Nanobody substitutions against a GyrI-like domain protein

A tryptophan on a helix marks this site on a GyrI-like domain-containing protein from Bacillota, alongside another helical stretch and nearby strands and loops. The binder is a nanobody, numbered sequentially along its chain. All structures and binding effects here are computed and would need confirming by experiment.

Target: MEIIEKDGFKVVGIQVVADWQGLHKEMPDTWKVFKQRVHEINHRVRDKMMDISLQYEAELYTQIICVEVEADNEVPEGMVTCLIPKQKYIHYYHEGSLQEIAQSFSKMYRWADEHKYKTDQFKIDYGYVQNGSEEGHDLYVRAK

Starting nanobody: EVQLVESGGGLVQAGGSLRLSCVASGIKLGDHPVAWYRQPPGNERDWVATIVGIFTEYADSVKGRFTVSRDNAKNTLYLQMNSLEPEDTATYYCWDEFRQIWGQGTLVTVSS

Structure prediction before any mutation:
């Protein structure tokens, strides 16, 4: 676990806003659609994709399945763009299965509490590839 | 209003067992990460156990004696505590990691 600061960056992707049950229904299909459509996004900085937990408010979750882009990118129909500001994170490299990623985030929050860092619900799960052959994921939890 | 309410604490002799409950209201626990912590008298709060989806983890001091579980139909987190020792005396709290909210705590006293 380490504290890092990342510069601001821009993403383009498919946003999902849903309650808990709606997320479980929508996210798998959204990933399928995004992987089919990622080629429509011009000026991608990297091909690896990510899932960002942008917000939780009033029992609604806002997720974006996305890829990093350069500035001034044209946004495909049905996708949105978001600017992620320069800010601090707890970083952890996850080498386990996808089913274990939630457990890794839990360890990151526990580490933060033990070390007296303030965190919130903003987090990044980075490292998805088209064929699912990724070796690991870079996980980030916003630190304040 | 979002609340976590712990119950099931009390006085128990060493070697005994207790089951703690944490009932959530105003939110659904679901598969979200939730945990038990405890605060011994005059000490800092210590992590006890976490449940995340189907995965559980335990502090070394409680492995094999405590079991965390979740009943989503009742929106309740449980901590089954067996083979209790006087060192387990503490106020026990449940914690919703995602929402970063604490319960009010339930006191467990283990007498020798």

The first variant is Glu57Tyr in CDR2, where the glutamate forms salt bridges with target Lys107 and Arg110. Engineered into the starting design, it loosens predicted binding. No reliable pose emerges, but losing the charge pairing is a likely cause.

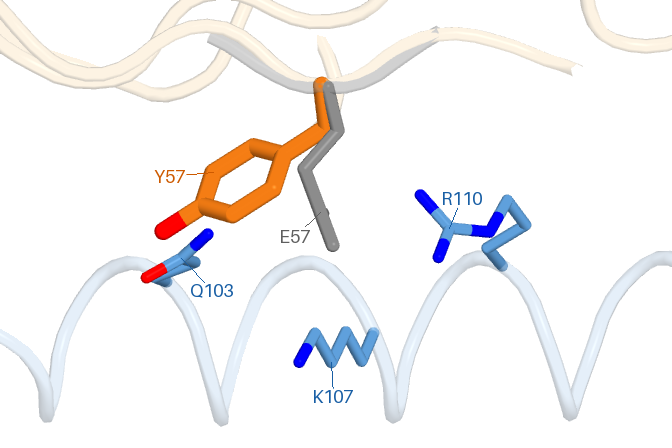
Glu57Tyr laid onto the earlier pose, with the old side chain gray, the new one orange, and target Gln103, Lys107 and Arg110 blue. In every panel, a dashed line is a polar contact in that particular model; a bond that most other predictions lack is treated as absent in the text.

Next come Lys28Thr and Val34Met in CDR1 with Ile54Glu in CDR2, all at positions without steady target contact. For this binder, the trio helps predicted binding, and the variant becomes the current lead. Thr28 only grazes target Glu59, the other two still make no lasting contact, and binder Glu57 loses its bridge to target Lys107. The contacts do not explain the gain, and no single substitution can be credited.

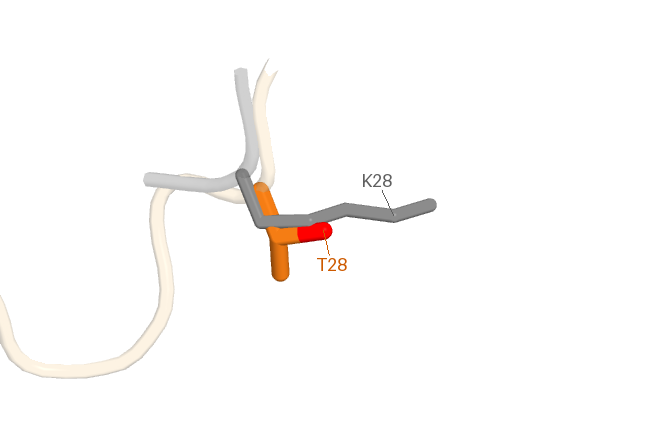
Lys28Thr, with no target residue close enough to draw.

Gln100Arg replaces a CDR3 glutamine that hydrogen-bonds to target Thr119, including its backbone. It improves predicted affinity and is carried forward. Arg100 forms a salt bridge with target Asp113, suggesting that positive charge suits this acidic neighborhood. Elsewhere, binder Asp31 gains a hydrogen bond to target Trp20, while binder Glu44 loses a bridge to target Lys116.

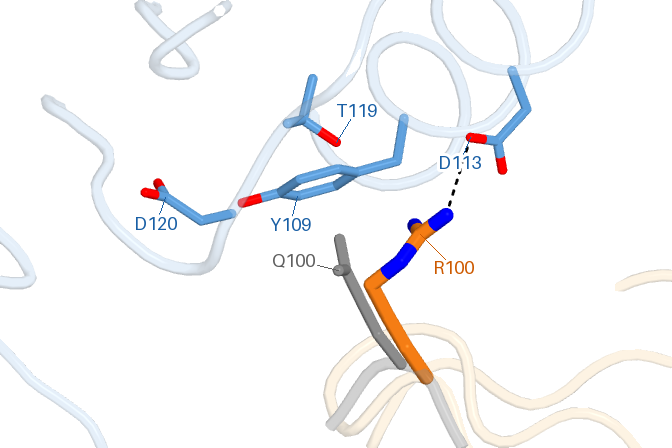
Gln100Arg with target Tyr109, Asp113, Thr119 and Asp120.

Val52Phe enlarges a CDR2 residue that rests against Ala102 and Gln103 on a target helix. Applied to the current lead, it strongly disfavors modelled binding. The variant cannot be placed with confidence; the ring probably needs more room than the helix leaves.

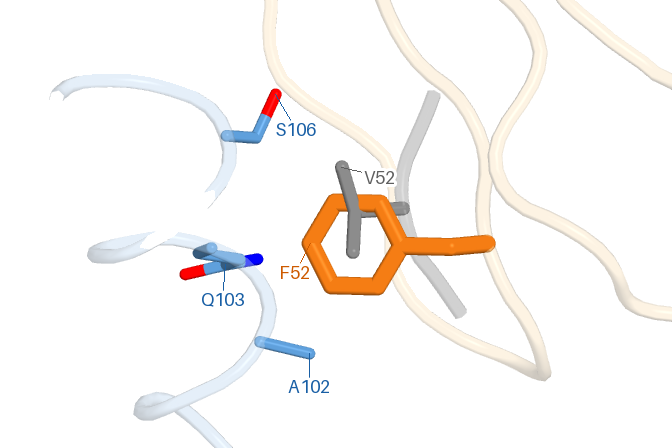
Val52Phe with target Ala102, Gln103 and Ser106.

Asp31Asn, His32Asn and Val52Asn come together. In CDR1, Asp31 hydrogen-bonds to target Trp20 and His24, while His32 lies against target Trp20 and Tyr61 and hydrogen-bonds to the latter. Val52 touches target Ala102 and Gln103. If we introduce all three, we expect much looser binding. No dependable pose results, and this variant alone cannot apportion the loss.

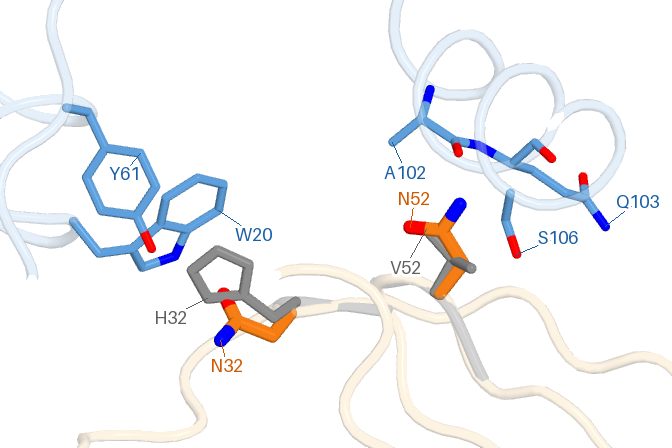
His32Asn and Val52Asn laid onto the earlier pose, with target Trp20, Tyr61, Ala102, Gln103 and Ser106.

Arg100Tyr puts an aromatic ring in place of the CDR3 arginine paired with target Asp113. Built into the current lead, it greatly loosens predicted binding. Tyr100 lies against target Tyr109, Asp120 and Gln121, and binder Glu44, Arg45 and Trp95 pick up contacts. However, binder Phe98 loses its packing with target Tyr56 and its backbone hydrogen bond to Gln121. The new contacts apparently cannot make up for the missing charge and the disturbed loop.

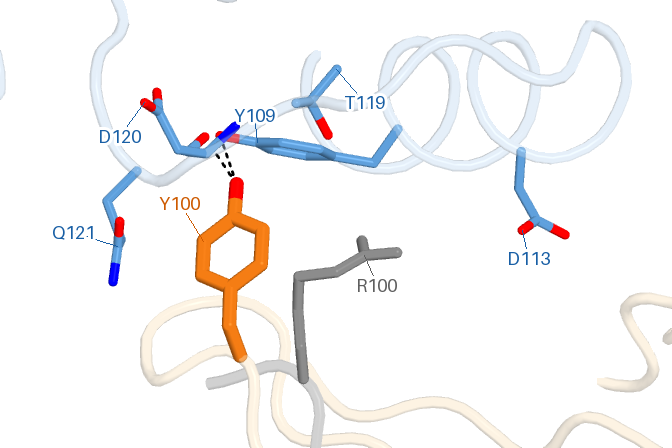
Arg100Tyr with target Tyr109, Asp113, Thr119, Asp120 and Gln121.

Thr28Ser removes a methyl group from a CDR1 residue with no persistent target contact. For this binder, it is predicted to be about neutral, and Thr28 stays. Serine also finds no steady partner, which probably explains the indifference.

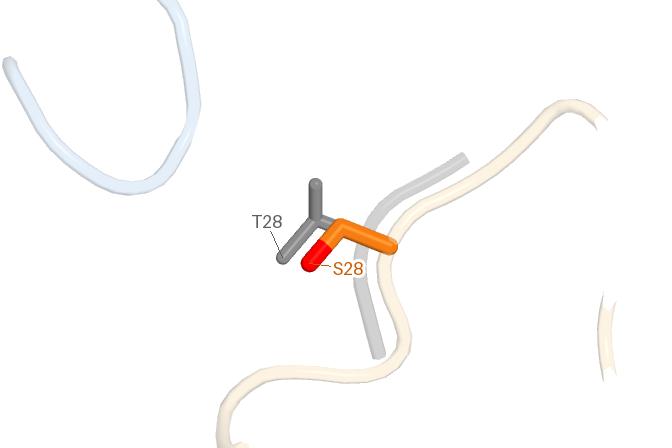
Thr28Ser, with no target residue near enough to show.

Asp31Ile changes the CDR1 aspartate that touches target Trp20 and hydrogen-bonds to it and to His24. The substitution weakens computed affinity. Isoleucine leans on both rings without hydrogen-bonding, so nonpolar contact seems a poor replacement for an acidic group here.

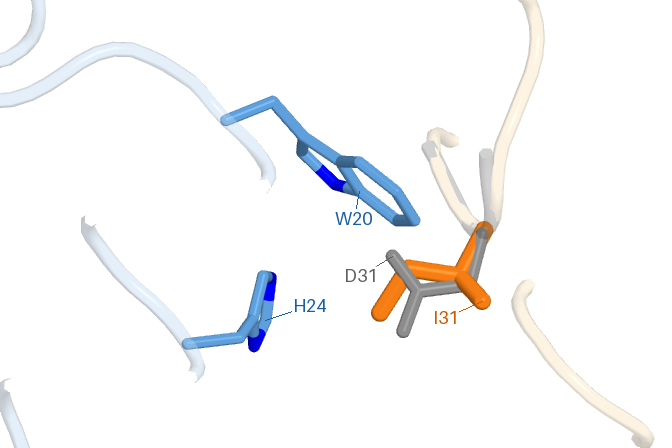
Asp31Ile with target Trp20 and His24.

His32Gln alters the neighboring residue, which touches target Trp20 and Tyr61 and hydrogen-bonds to the tyrosine. Applied to the current lead, it is roughly neutral for modelled binding, and His32 is retained. Glutamine keeps the Trp20 contact and the Tyr61 hydrogen bond, its amide plausibly standing in for a ring nitrogen.

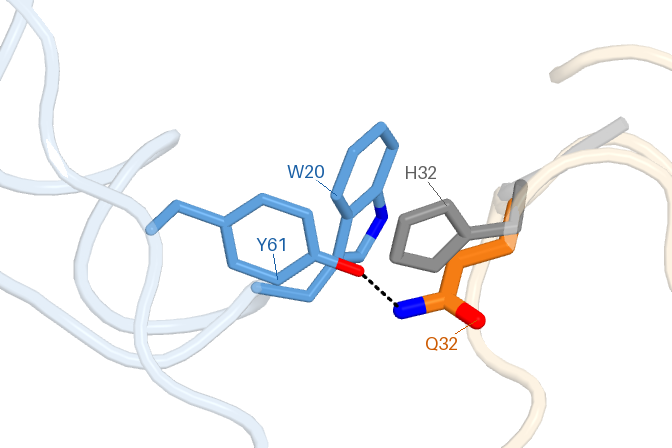
His32Gln with target Trp20 and Tyr61.

Asp31Glu lengthens the CDR1 side chain that hydrogen-bonds to target Trp20 and His24. If we introduce it, we expect about the same binding, so Asp31 stays. Glutamate loses both bonds and only brushes Trp20. Set beside the isoleucine result, this suggests that charge or polarity matters more than those particular bonds.

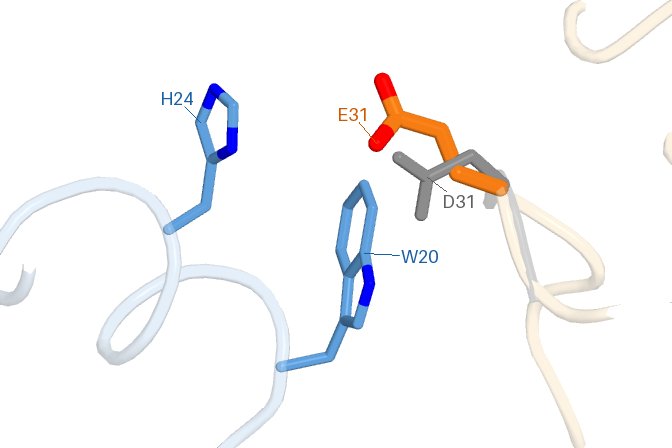
Asp31Glu with target Trp20 and His24.

Val52Asn now comes alone, at the CDR2 contact with target Ala102 and Gln103. Engineered into the current lead, it sharply loosens predicted binding. Asparagine touches Ala102 and hydrogen-bonds to its backbone and to target Ser106, but leaves Gln103. These bonds may not repay the cost of stripping water from an amide. This substitution could by itself account for the triple asparagine result.

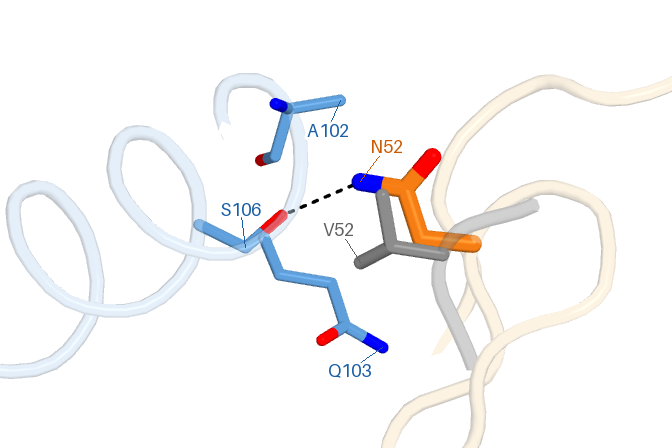
Val52Asn with target Ala102, Gln103 and Ser106.

Val52Lys puts a long, charged side chain where valine meets target Ala102 and Gln103. For this binder, it severely hinders computed binding. The pose is uncertain, but both length and charge probably conflict with a close nonpolar contact.

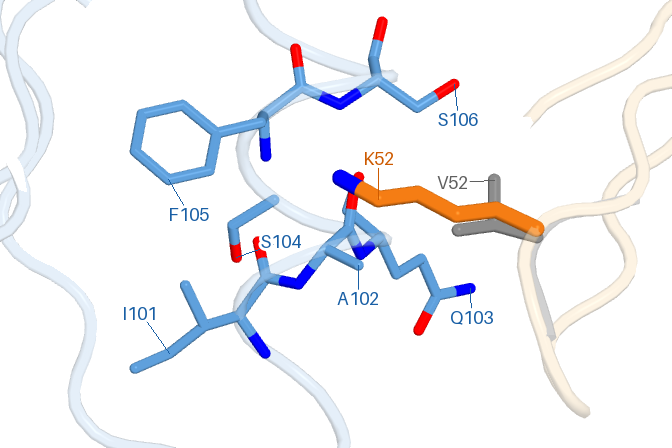
Val52Lys laid onto the earlier pose, with target Ile101 through Ser106.

Glu57Tyr returns, now in a design where this CDR2 glutamate pairs only with target Arg110. It weakens predicted affinity by a large margin. Again there is no reliable pose, and the result suggests that even the one remaining salt bridge is valuable.

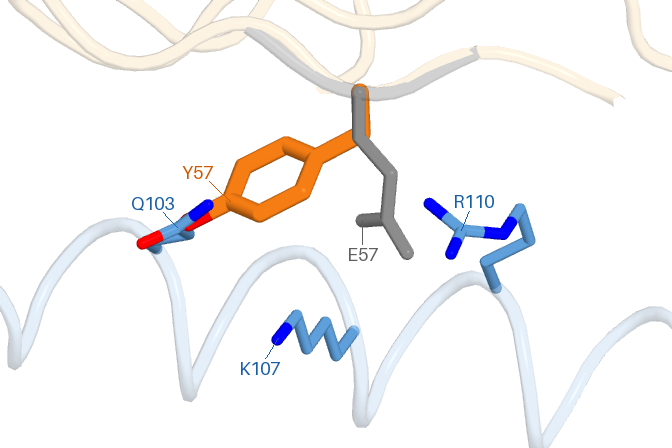
Glu57Tyr laid onto the earlier pose, with target Gln103, Lys107 and Arg110.

Gly30Val in CDR1 joins Val52Thr and Phe55Trp in CDR2. Gly30 has no steady contact, Val52 meets target Ala102 and Gln103, and Phe55 lies across target Gln99, Glu100 and Gln103. Applied to the current lead, the set disfavors modelled binding. Val30 skims target Trp20 and Gln21, Thr52 keeps only Ala102, Trp55 keeps only Gln103, and binder Asp31 lets go of Trp20. Thinner packing along the helix may contribute, though the three effects cannot be separated.

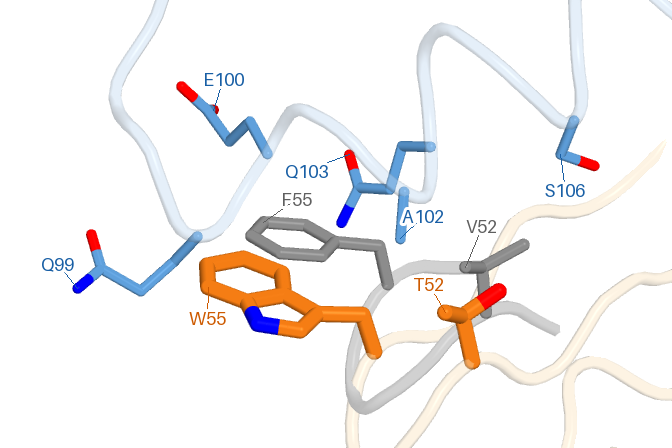
Phe55Trp and Val52Thr with target Gln99, Glu100, Ala102, Gln103 and Ser106.

Glu97Ile replaces a CDR3 glutamate that sits against target Ser106 and Tyr109 and hydrogen-bonds to the serine. If we introduce it, we expect tighter binding, and it is kept. Isoleucine touches both residues without the hydrogen bond, so this spot probably suits a nonpolar side chain better than a partly buried charge. Binder Pro33 and Phe98 gain contact with target Trp20, and binder Glu44 regains its bridge to Lys116, while binder Asp31 and Phe55 lose some packing.

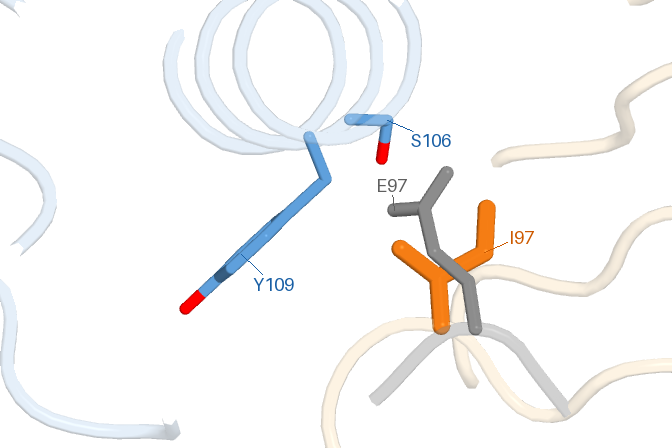
Glu97Ile with target Ser106 and Tyr109.

This last variant is the best overall, carrying Lys28Thr, Val34Met, Ile54Glu, Glu97Ile and Gln100Arg. It is predicted to bind far better than the start, through a confidently modelled interface.

Final nanobody: EVQLVESGGGLVQAGGSLRLSCVASGITLGDHPMAWYRQPPGNERDWVATIVGEFTEYADSVKGRFTVSRDNAKNTLYLQMNSLEPEDTATYYCWDIFRRIWGQGTLVTVSS

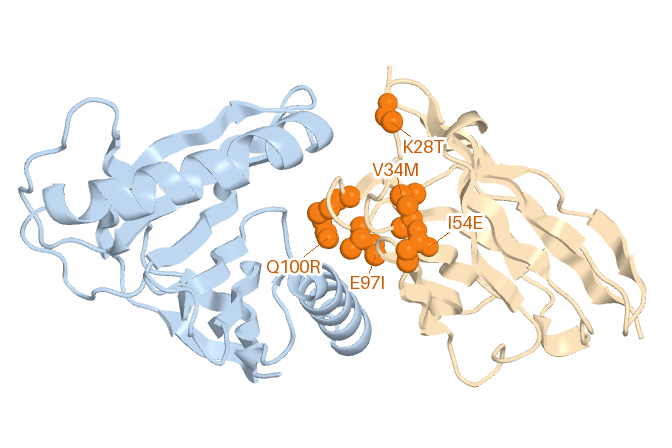
The final complex, with the target pale blue, the binder pale orange, and side chains that differ from the start as orange spheres.

The predictions favor a binder that lays nonpolar side chains along the target helix from Ala102 to Tyr109, with charged residues around them. Binder position 52 does best with compact valine, and position 97 prefers isoleucine to glutamate. Binder Phe98, never varied, spans target Trp20, Ala102, Phe105 and Tyr109. Binder position 57 favors glutamate, paired with target Arg110. Position 100 favors arginine, although in the final model it touches target Tyr109, Asp120 and Gln121 and hydrogen-bonds to Thr119, so its value may not depend on the Asp113 bridge.

Beside target Trp20, binder position 31 accepts either acidic residue, and position 32 accepts histidine or glutamine. The predictions argue against bulky, charged or amide side chains at 52, tyrosine at 57 or 100, and isoleucine at 31.